# Fitting a minibinder to an HTH myb-type domain

The surface this binder covers is a patch of helices and connecting loops on an HTH myb-type domain-containing protein from Lachnoanaerobaculum. It mixes nonpolar side chains, exposed backbone and polar or charged groups.

Target sequence: MKKKKVKQRLWTAEELEVVIDMMKQNKKLSAIADRLNRSYGSVQRKLQYMGKDLWDKSRWCDYVSNSTYNYWTKEELREAKLVLDCGGTMAEAAKKTSHNRNCLSHKINIMGMDFWEERNWDRYVVG

Starting binder, 82 residues: SMLEELLDTLEAALDDYRRGRGVKIPPKFVEKIERALRKRRENRPLTEEDKRFVFTYGLYARDAARGEASPDDEDFFESLFQ

Every structure and binding effect here is predicted by computation, with none measured in a laboratory. Each candidate makes substitutions in the baseline, the best binder so far.

## 1. Positions 61 and 76

Would you expect A to R at position 61, with F to W at position 76, to loosen the binder's hold? No, the predicted hold tightens.

Position 61, in binder helix 3, makes no steady target contact with either residue. In helix 4, W76 rests against target H106 and N109, as phenylalanine does. The contacts do not explain the gain, and both substitutions enter the baseline.

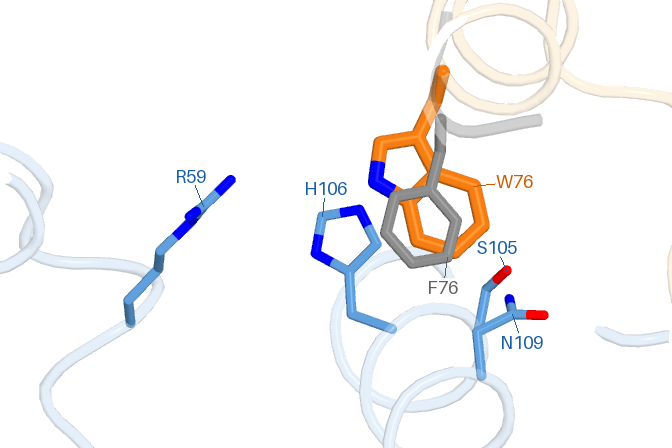
F to W at position 76, with the old side chain gray, the new one orange, and target R59, S105, H106 and N109 blue. These views use one predicted model apiece and draw its polar contacts as dashes; some don't hold up in repeat predictions, and the text doesn't count them.

## 2. Positions 51 and 74

K to M at position 51 and E to D at position 74: keep or toss? Toss; predicted binding worsens.

Binder K51, in helix 3, lies against target M113 and forms a salt bridge with E117, while binder E74 has no steady contact. Methionine lacks the charge for that bridge, a possible cause, but the candidate cannot be placed reliably on the target.

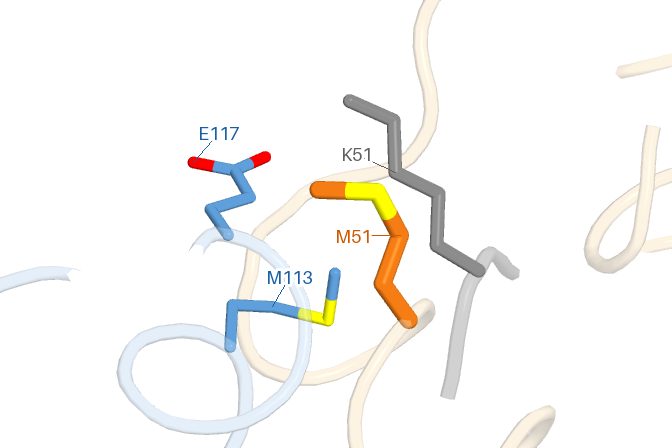
K to M at position 51, beside target M113 and E117.

## 3. Positions 59, 63 and 76

Could L to V at position 59, D to S at position 63 and W to F at position 76 give a tighter hold? No, the modelled hold is looser.

All three keep their target partners: V59 meets W116, S63 meets T89 and hydrogen-bonds to the M90 backbone, and F76 meets H106 and N109. Smaller side chains may fill the interface less well, but the contacts identify no culprit.

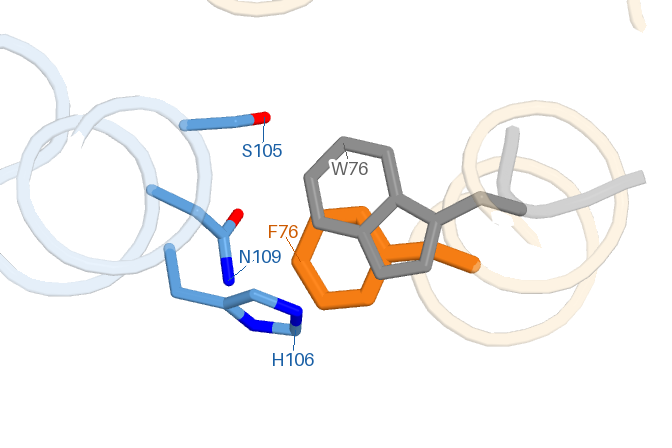
W to F at position 76, near target S105, H106 and N109.

## 4. Positions 2 and 51

Which tag fits M to F at position 2 with K to M at position 51: better, worse or tie? Worse, by a large predicted margin.

Binder M2, in helix 1, nestles against target L84, D85 and W116. A rigid ring may fit there less well than flexible methionine, compounding the lost charge at position 51. With no dependable pose for this candidate, that remains a guess.

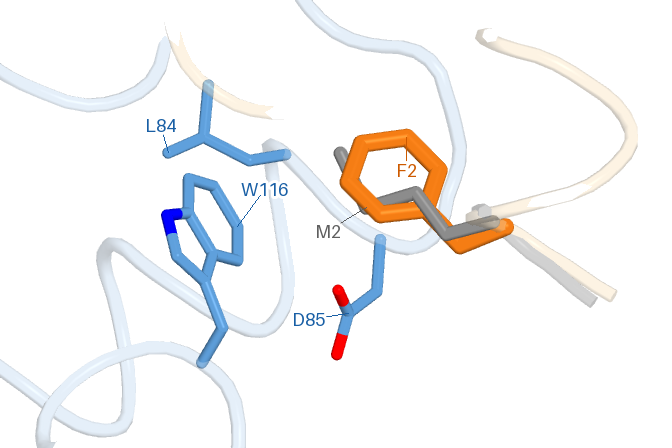
M to F at position 2, overlaid on the baseline pose, with target L84, D85 and W116.

## 5. Position 68

Would you expect E to A at position 68 to loosen the hold? No, it is predicted to tighten it.

In a binder loop, E68 touches target T89 and hydrogen-bonds to it. Alanine keeps the touch without the bond, suggesting that the bond does not repay the cost of confining a long, charged side chain in this setting. A68 joins the baseline.

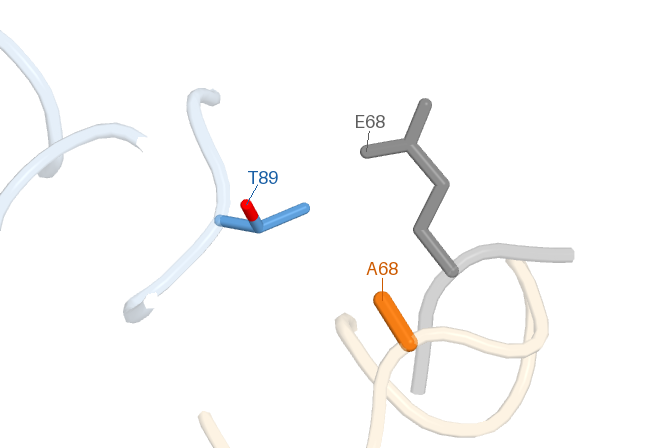
E to A at position 68, beside target T89.

## 6. Position 76

W to F at position 76: keep or toss? Either; computed binding is about the same, and the baseline retains W76.

Both rings lie against target H106 and N109, so tryptophan's extra bulk seems unnecessary. This hints that binder R61 lies behind the gain in candidate 1, although the baseline has since changed.

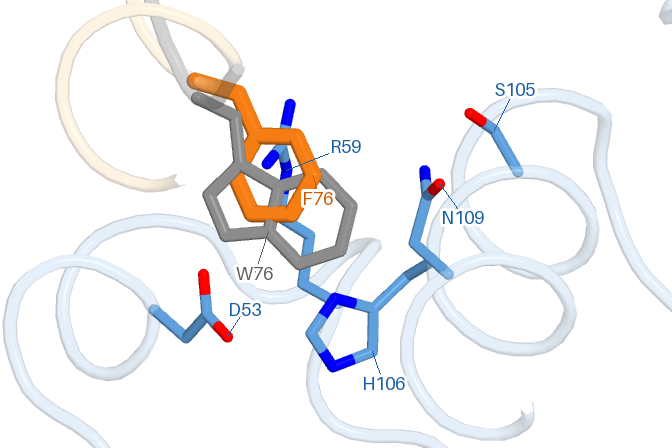
W to F at position 76, among target D53, R59, S105, H106 and N109.

## 7. Positions 2, 66 and 72

Could M to T at position 2, R to Y at position 66 and D to E at position 72 tighten the hold? No, the prediction is a looser one.

Binder T2 trades methionine's packing for a hydrogen bond to target D85. In helix 3, Y66 leans on target T89 and loses arginine's bond to the G87 backbone. Loop position 72 exchanges a salt bridge with target R59 for a hydrogen bond to N102. Elsewhere, binder S70 gains a bond to target R101, and binder L80 leaves target N109. The new contacts apparently fail to cover the losses.

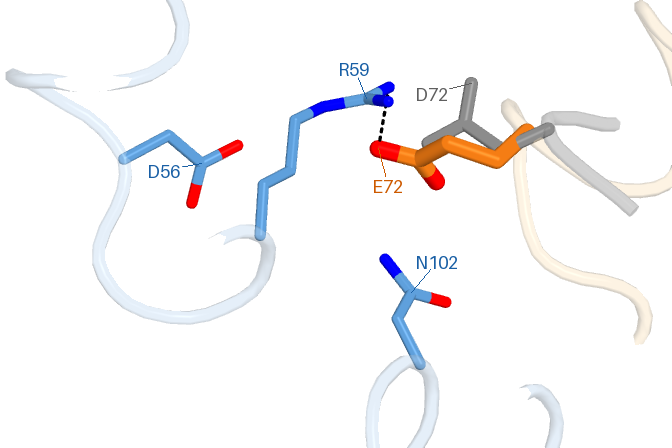
D to E at position 72, with target D56, R59 and N102.

## 8. Positions 70 and 76

Is S to E at position 70, with W to F at position 76, better, worse or a tie? Worse, as modelled.

Binder loop position 70 stays against target R101, with no salt bridge from the new glutamate. The ring at 76 shifts from target H106 and N109 to S105. Since F76 alone ties, suspicion falls on how E70 fits this particular baseline.

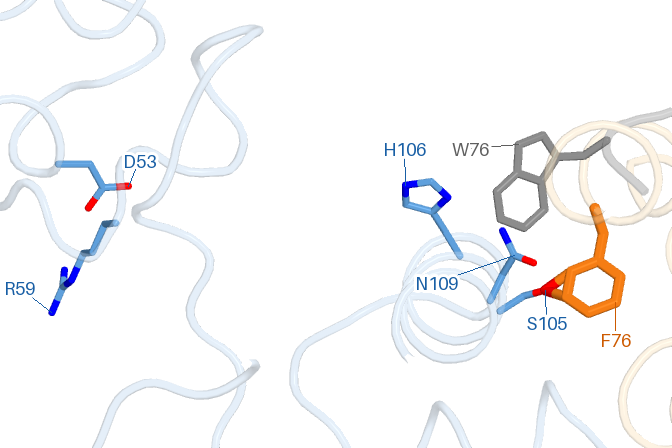
W to F at position 76, with target S105, H106 and N109 nearby.

## 9. Positions 43 and 76

Would you expect N to G at position 43, with W to F at position 76, to loosen the hold? No, the computed hold is essentially unchanged.

Binder loop position 43 has no steady target partner either way, and F76 keeps target H106 and N109. The similar interface fits the tie, and the baseline stands.

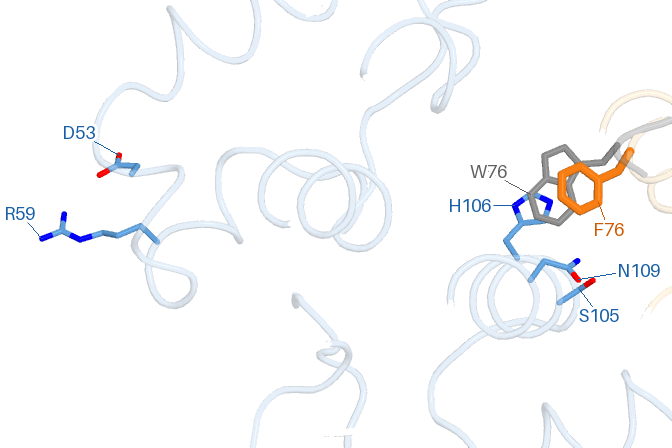
W to F at position 76, alongside target D53, R59, S105, H106 and N109.

## 10. Positions 72 and 77

D to H at position 72 and F to A at position 77: keep or toss? Either; predicted binding stays similar, so neither is carried forward.

Binder H72 gives up the salt bridge to target R59 and only grazes N102. A77, in helix 4, loses a faint contact with target N109, and binder R52 slips off target G112. That salt bridge appears dispensable here.

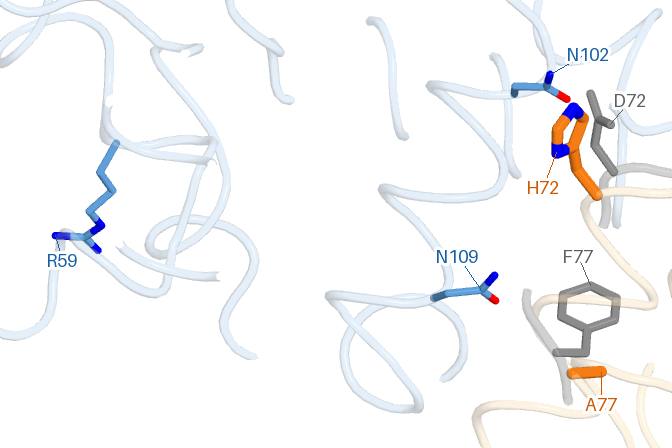
D to H at position 72 and F to A at position 77, with target R59, N102 and N109.

## 11. Positions 52 and 66

Could R to A at position 52 and R to Q at position 66 give a tighter hold? No, the predicted hold is far looser.

Binder R52, in helix 3, hydrogen-bonds to the target's N109 backbone and lies along G112 and M113; alanine retains only M113. Binder Q66 loses the bond to the target's G87 backbone and merely brushes G87 and T89. Arginine's reach and hydrogen-bond donors probably suit these sites, though the two losses cannot be separated.

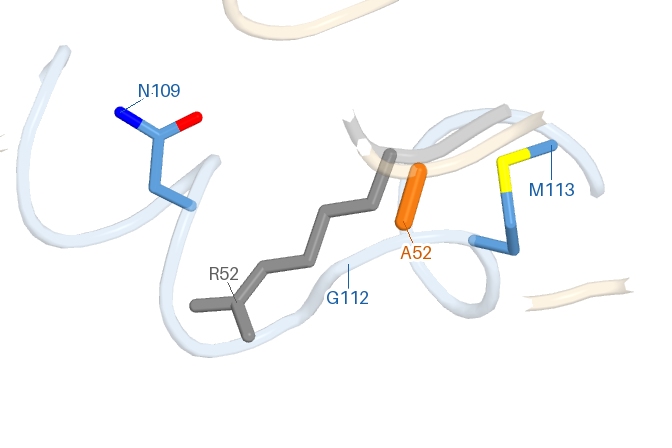
R to A at position 52, facing target N109, G112 and M113.

## 12. Positions 2 and 66

How would you tag M to F at position 2 with R to Q at position 66: better, worse or tie? Much worse, in the prediction.

Binder F2 retains target L84, D85 and W116, whereas Q66 again loses the bond to target G87. That loss is the visible explanation, but F2 also appears in candidate 4's large drop and may share the blame.

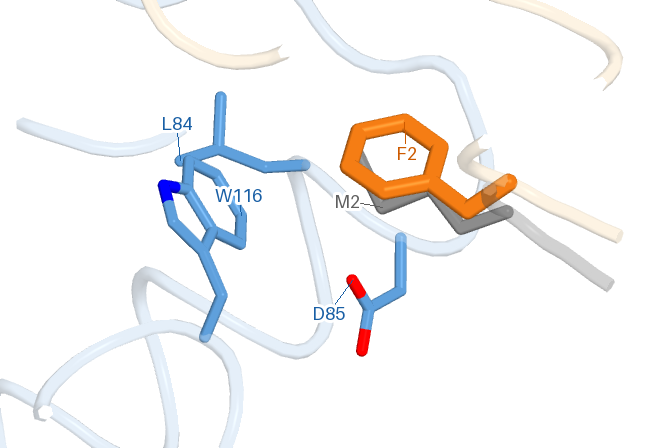
M to F at position 2, against target L84, D85 and W116.

## 13. Positions 59 and 76

Would you expect L to I at position 59, with W to F at position 76, to loosen the hold? No, the modelled hold tightens.

Binder I59, in helix 3, still meets target W116, and F76 still meets H106 and N109. Binder T56 gains contact with target N109, while binder M2 loses target L84. Because F76 alone ties on this baseline, isoleucine is the likely contributor, perhaps because its branching seats the helix differently. Both substitutions are carried forward.

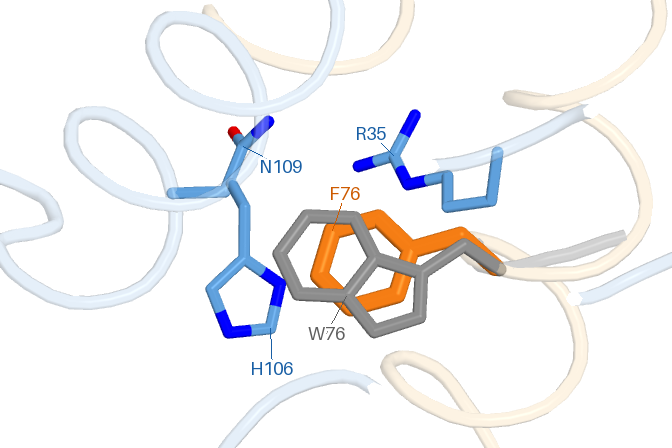
W to F at position 76, the old binder overlaid on the new pose, with target R35, H106 and N109.

## 14. Positions 63, 66 and 73

D to I at position 63, R to Y at position 66 and D to M at position 73: keep or toss? Toss; computed binding worsens sharply.

In the baseline, D63 and R66 bond to the target backbone at M90 and G87, respectively. D73, in helix 4, forms a salt bridge with target R101 and a hydrogen bond to S105. Greasier replacements plausibly disrupt this polar network, but no trustworthy pose emerges to show how.

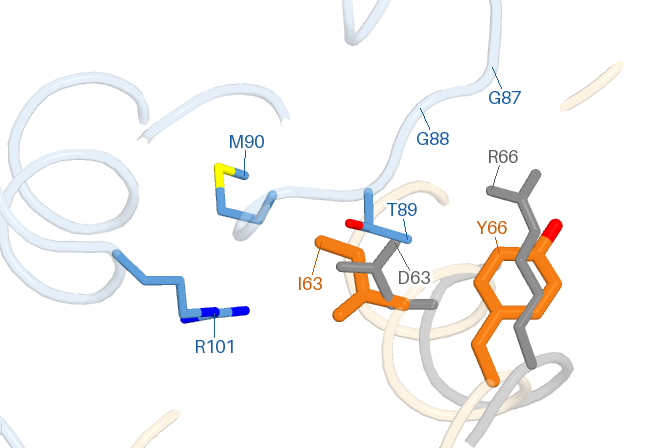
R to Y at position 66 and D to I at position 63, overlaid on the baseline pose, with target G87, G88, T89, M90 and R101.

## 15. Positions 31, 68 and 70

Could E to P at position 31, A to E at position 68 and S to E at position 70 tighten the hold? Yes, a tighter hold is predicted, and all three enter the baseline.

Position 31, in binder helix 2, has no steady target contact before or after. E68 regains its hydrogen bond to target T89, despite the like charge of target E92 nearby, and E70 only skims target R101.

Elsewhere, binder R52 moves its bond from the backbone to the side chain of target N109 and settles against it, while binder F76 gains target N102. Bonds from binder R62 to the target's L84 backbone and from binder D72 to target N102 disappear. Both glutamates appear in poorer designs earlier, so context seems to matter, and no single substitution earns the credit.

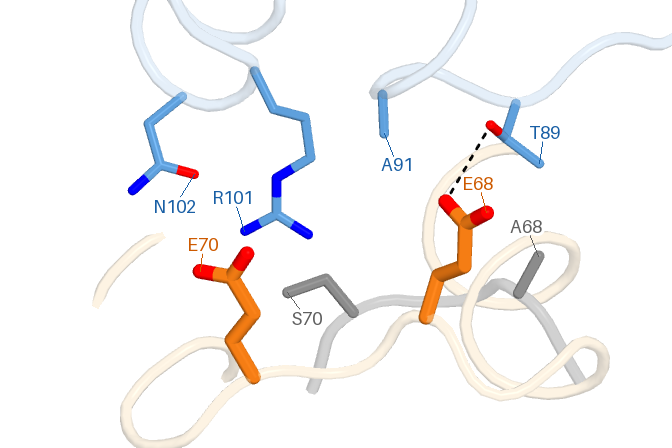
A to E at position 68 and S to E at position 70, with target T89, A91, R101 and N102.

## 16. Positions 51, 52 and 76

Do K to L at position 51, R to E at position 52 and F to Y at position 76 make the binder better, worse or tied? Far worse, by prediction.

In the baseline, K51 touches target M113, R52 engages N109 and G112, and F76 rests on N102 and S105. Removing one positive charge and reversing another may be costly beside this surface, and glutamate cannot donate arginine's hydrogen bond. The pose is too uncertain to confirm this or to judge tyrosine's added hydroxyl.

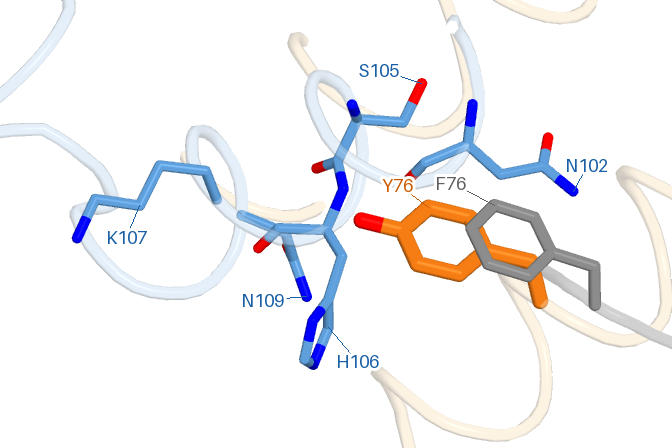
F to Y at position 76, overlaid on the baseline pose, with target N102, S105, H106, K107 and N109.

## What this target wants

Candidate 15 is the best design overall, with far better predicted binding than the start. It carries P31, I59, R61 and E70, while positions 68 and 76 are back to their original residues.

Final sequence: SMLEELLDTLEAALDDYRRGRGVKIPPKFVPKIERALRKRRENRPLTEEDKRFVFTYGIYRRDAARGEAEPDDEDFFESLFQ

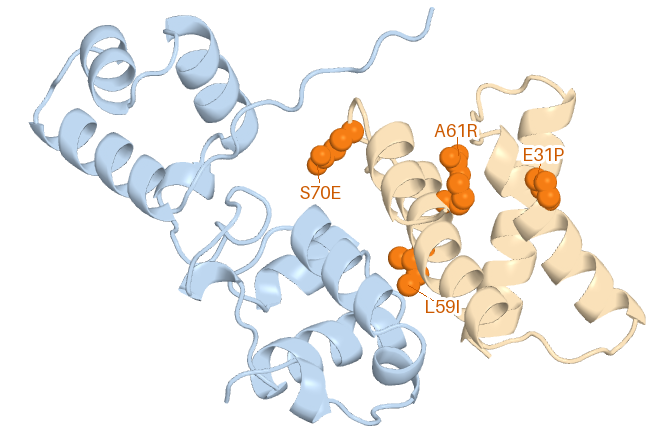
The whole final complex, with the target pale blue, the binder pale orange and side chains that differ from the start as orange spheres.

The predictions favor an interface carried by binder helix 3. Against the target's nonpolar M113 and W116, they favor hydrophobic packing from binder F55 and isoleucine at 59, helped by methionine at 2. Along the polar edges, they favor long hydrogen-bond donors: binder R52 for target N109 and binder R66 for the target's G87 backbone. Binder R62 bonds to the target's G88 backbone, though it, like F55, is never varied.

The best design also keeps lysine at 51 beside target M113, aspartate at 63 for the M90 backbone and aspartate at 73 opposite R101. At position 76, phenylalanine and tryptophan serve about equally, while loop positions 43 and 72 tolerate some change.

The predictions argue against replacing the arginines at 52 and 66, putting nonpolar residues at 51, 63 or 73, or swapping methionine at 2 for threonine or phenylalanine. These warnings come from combined substitutions, so each position's share remains uncertain.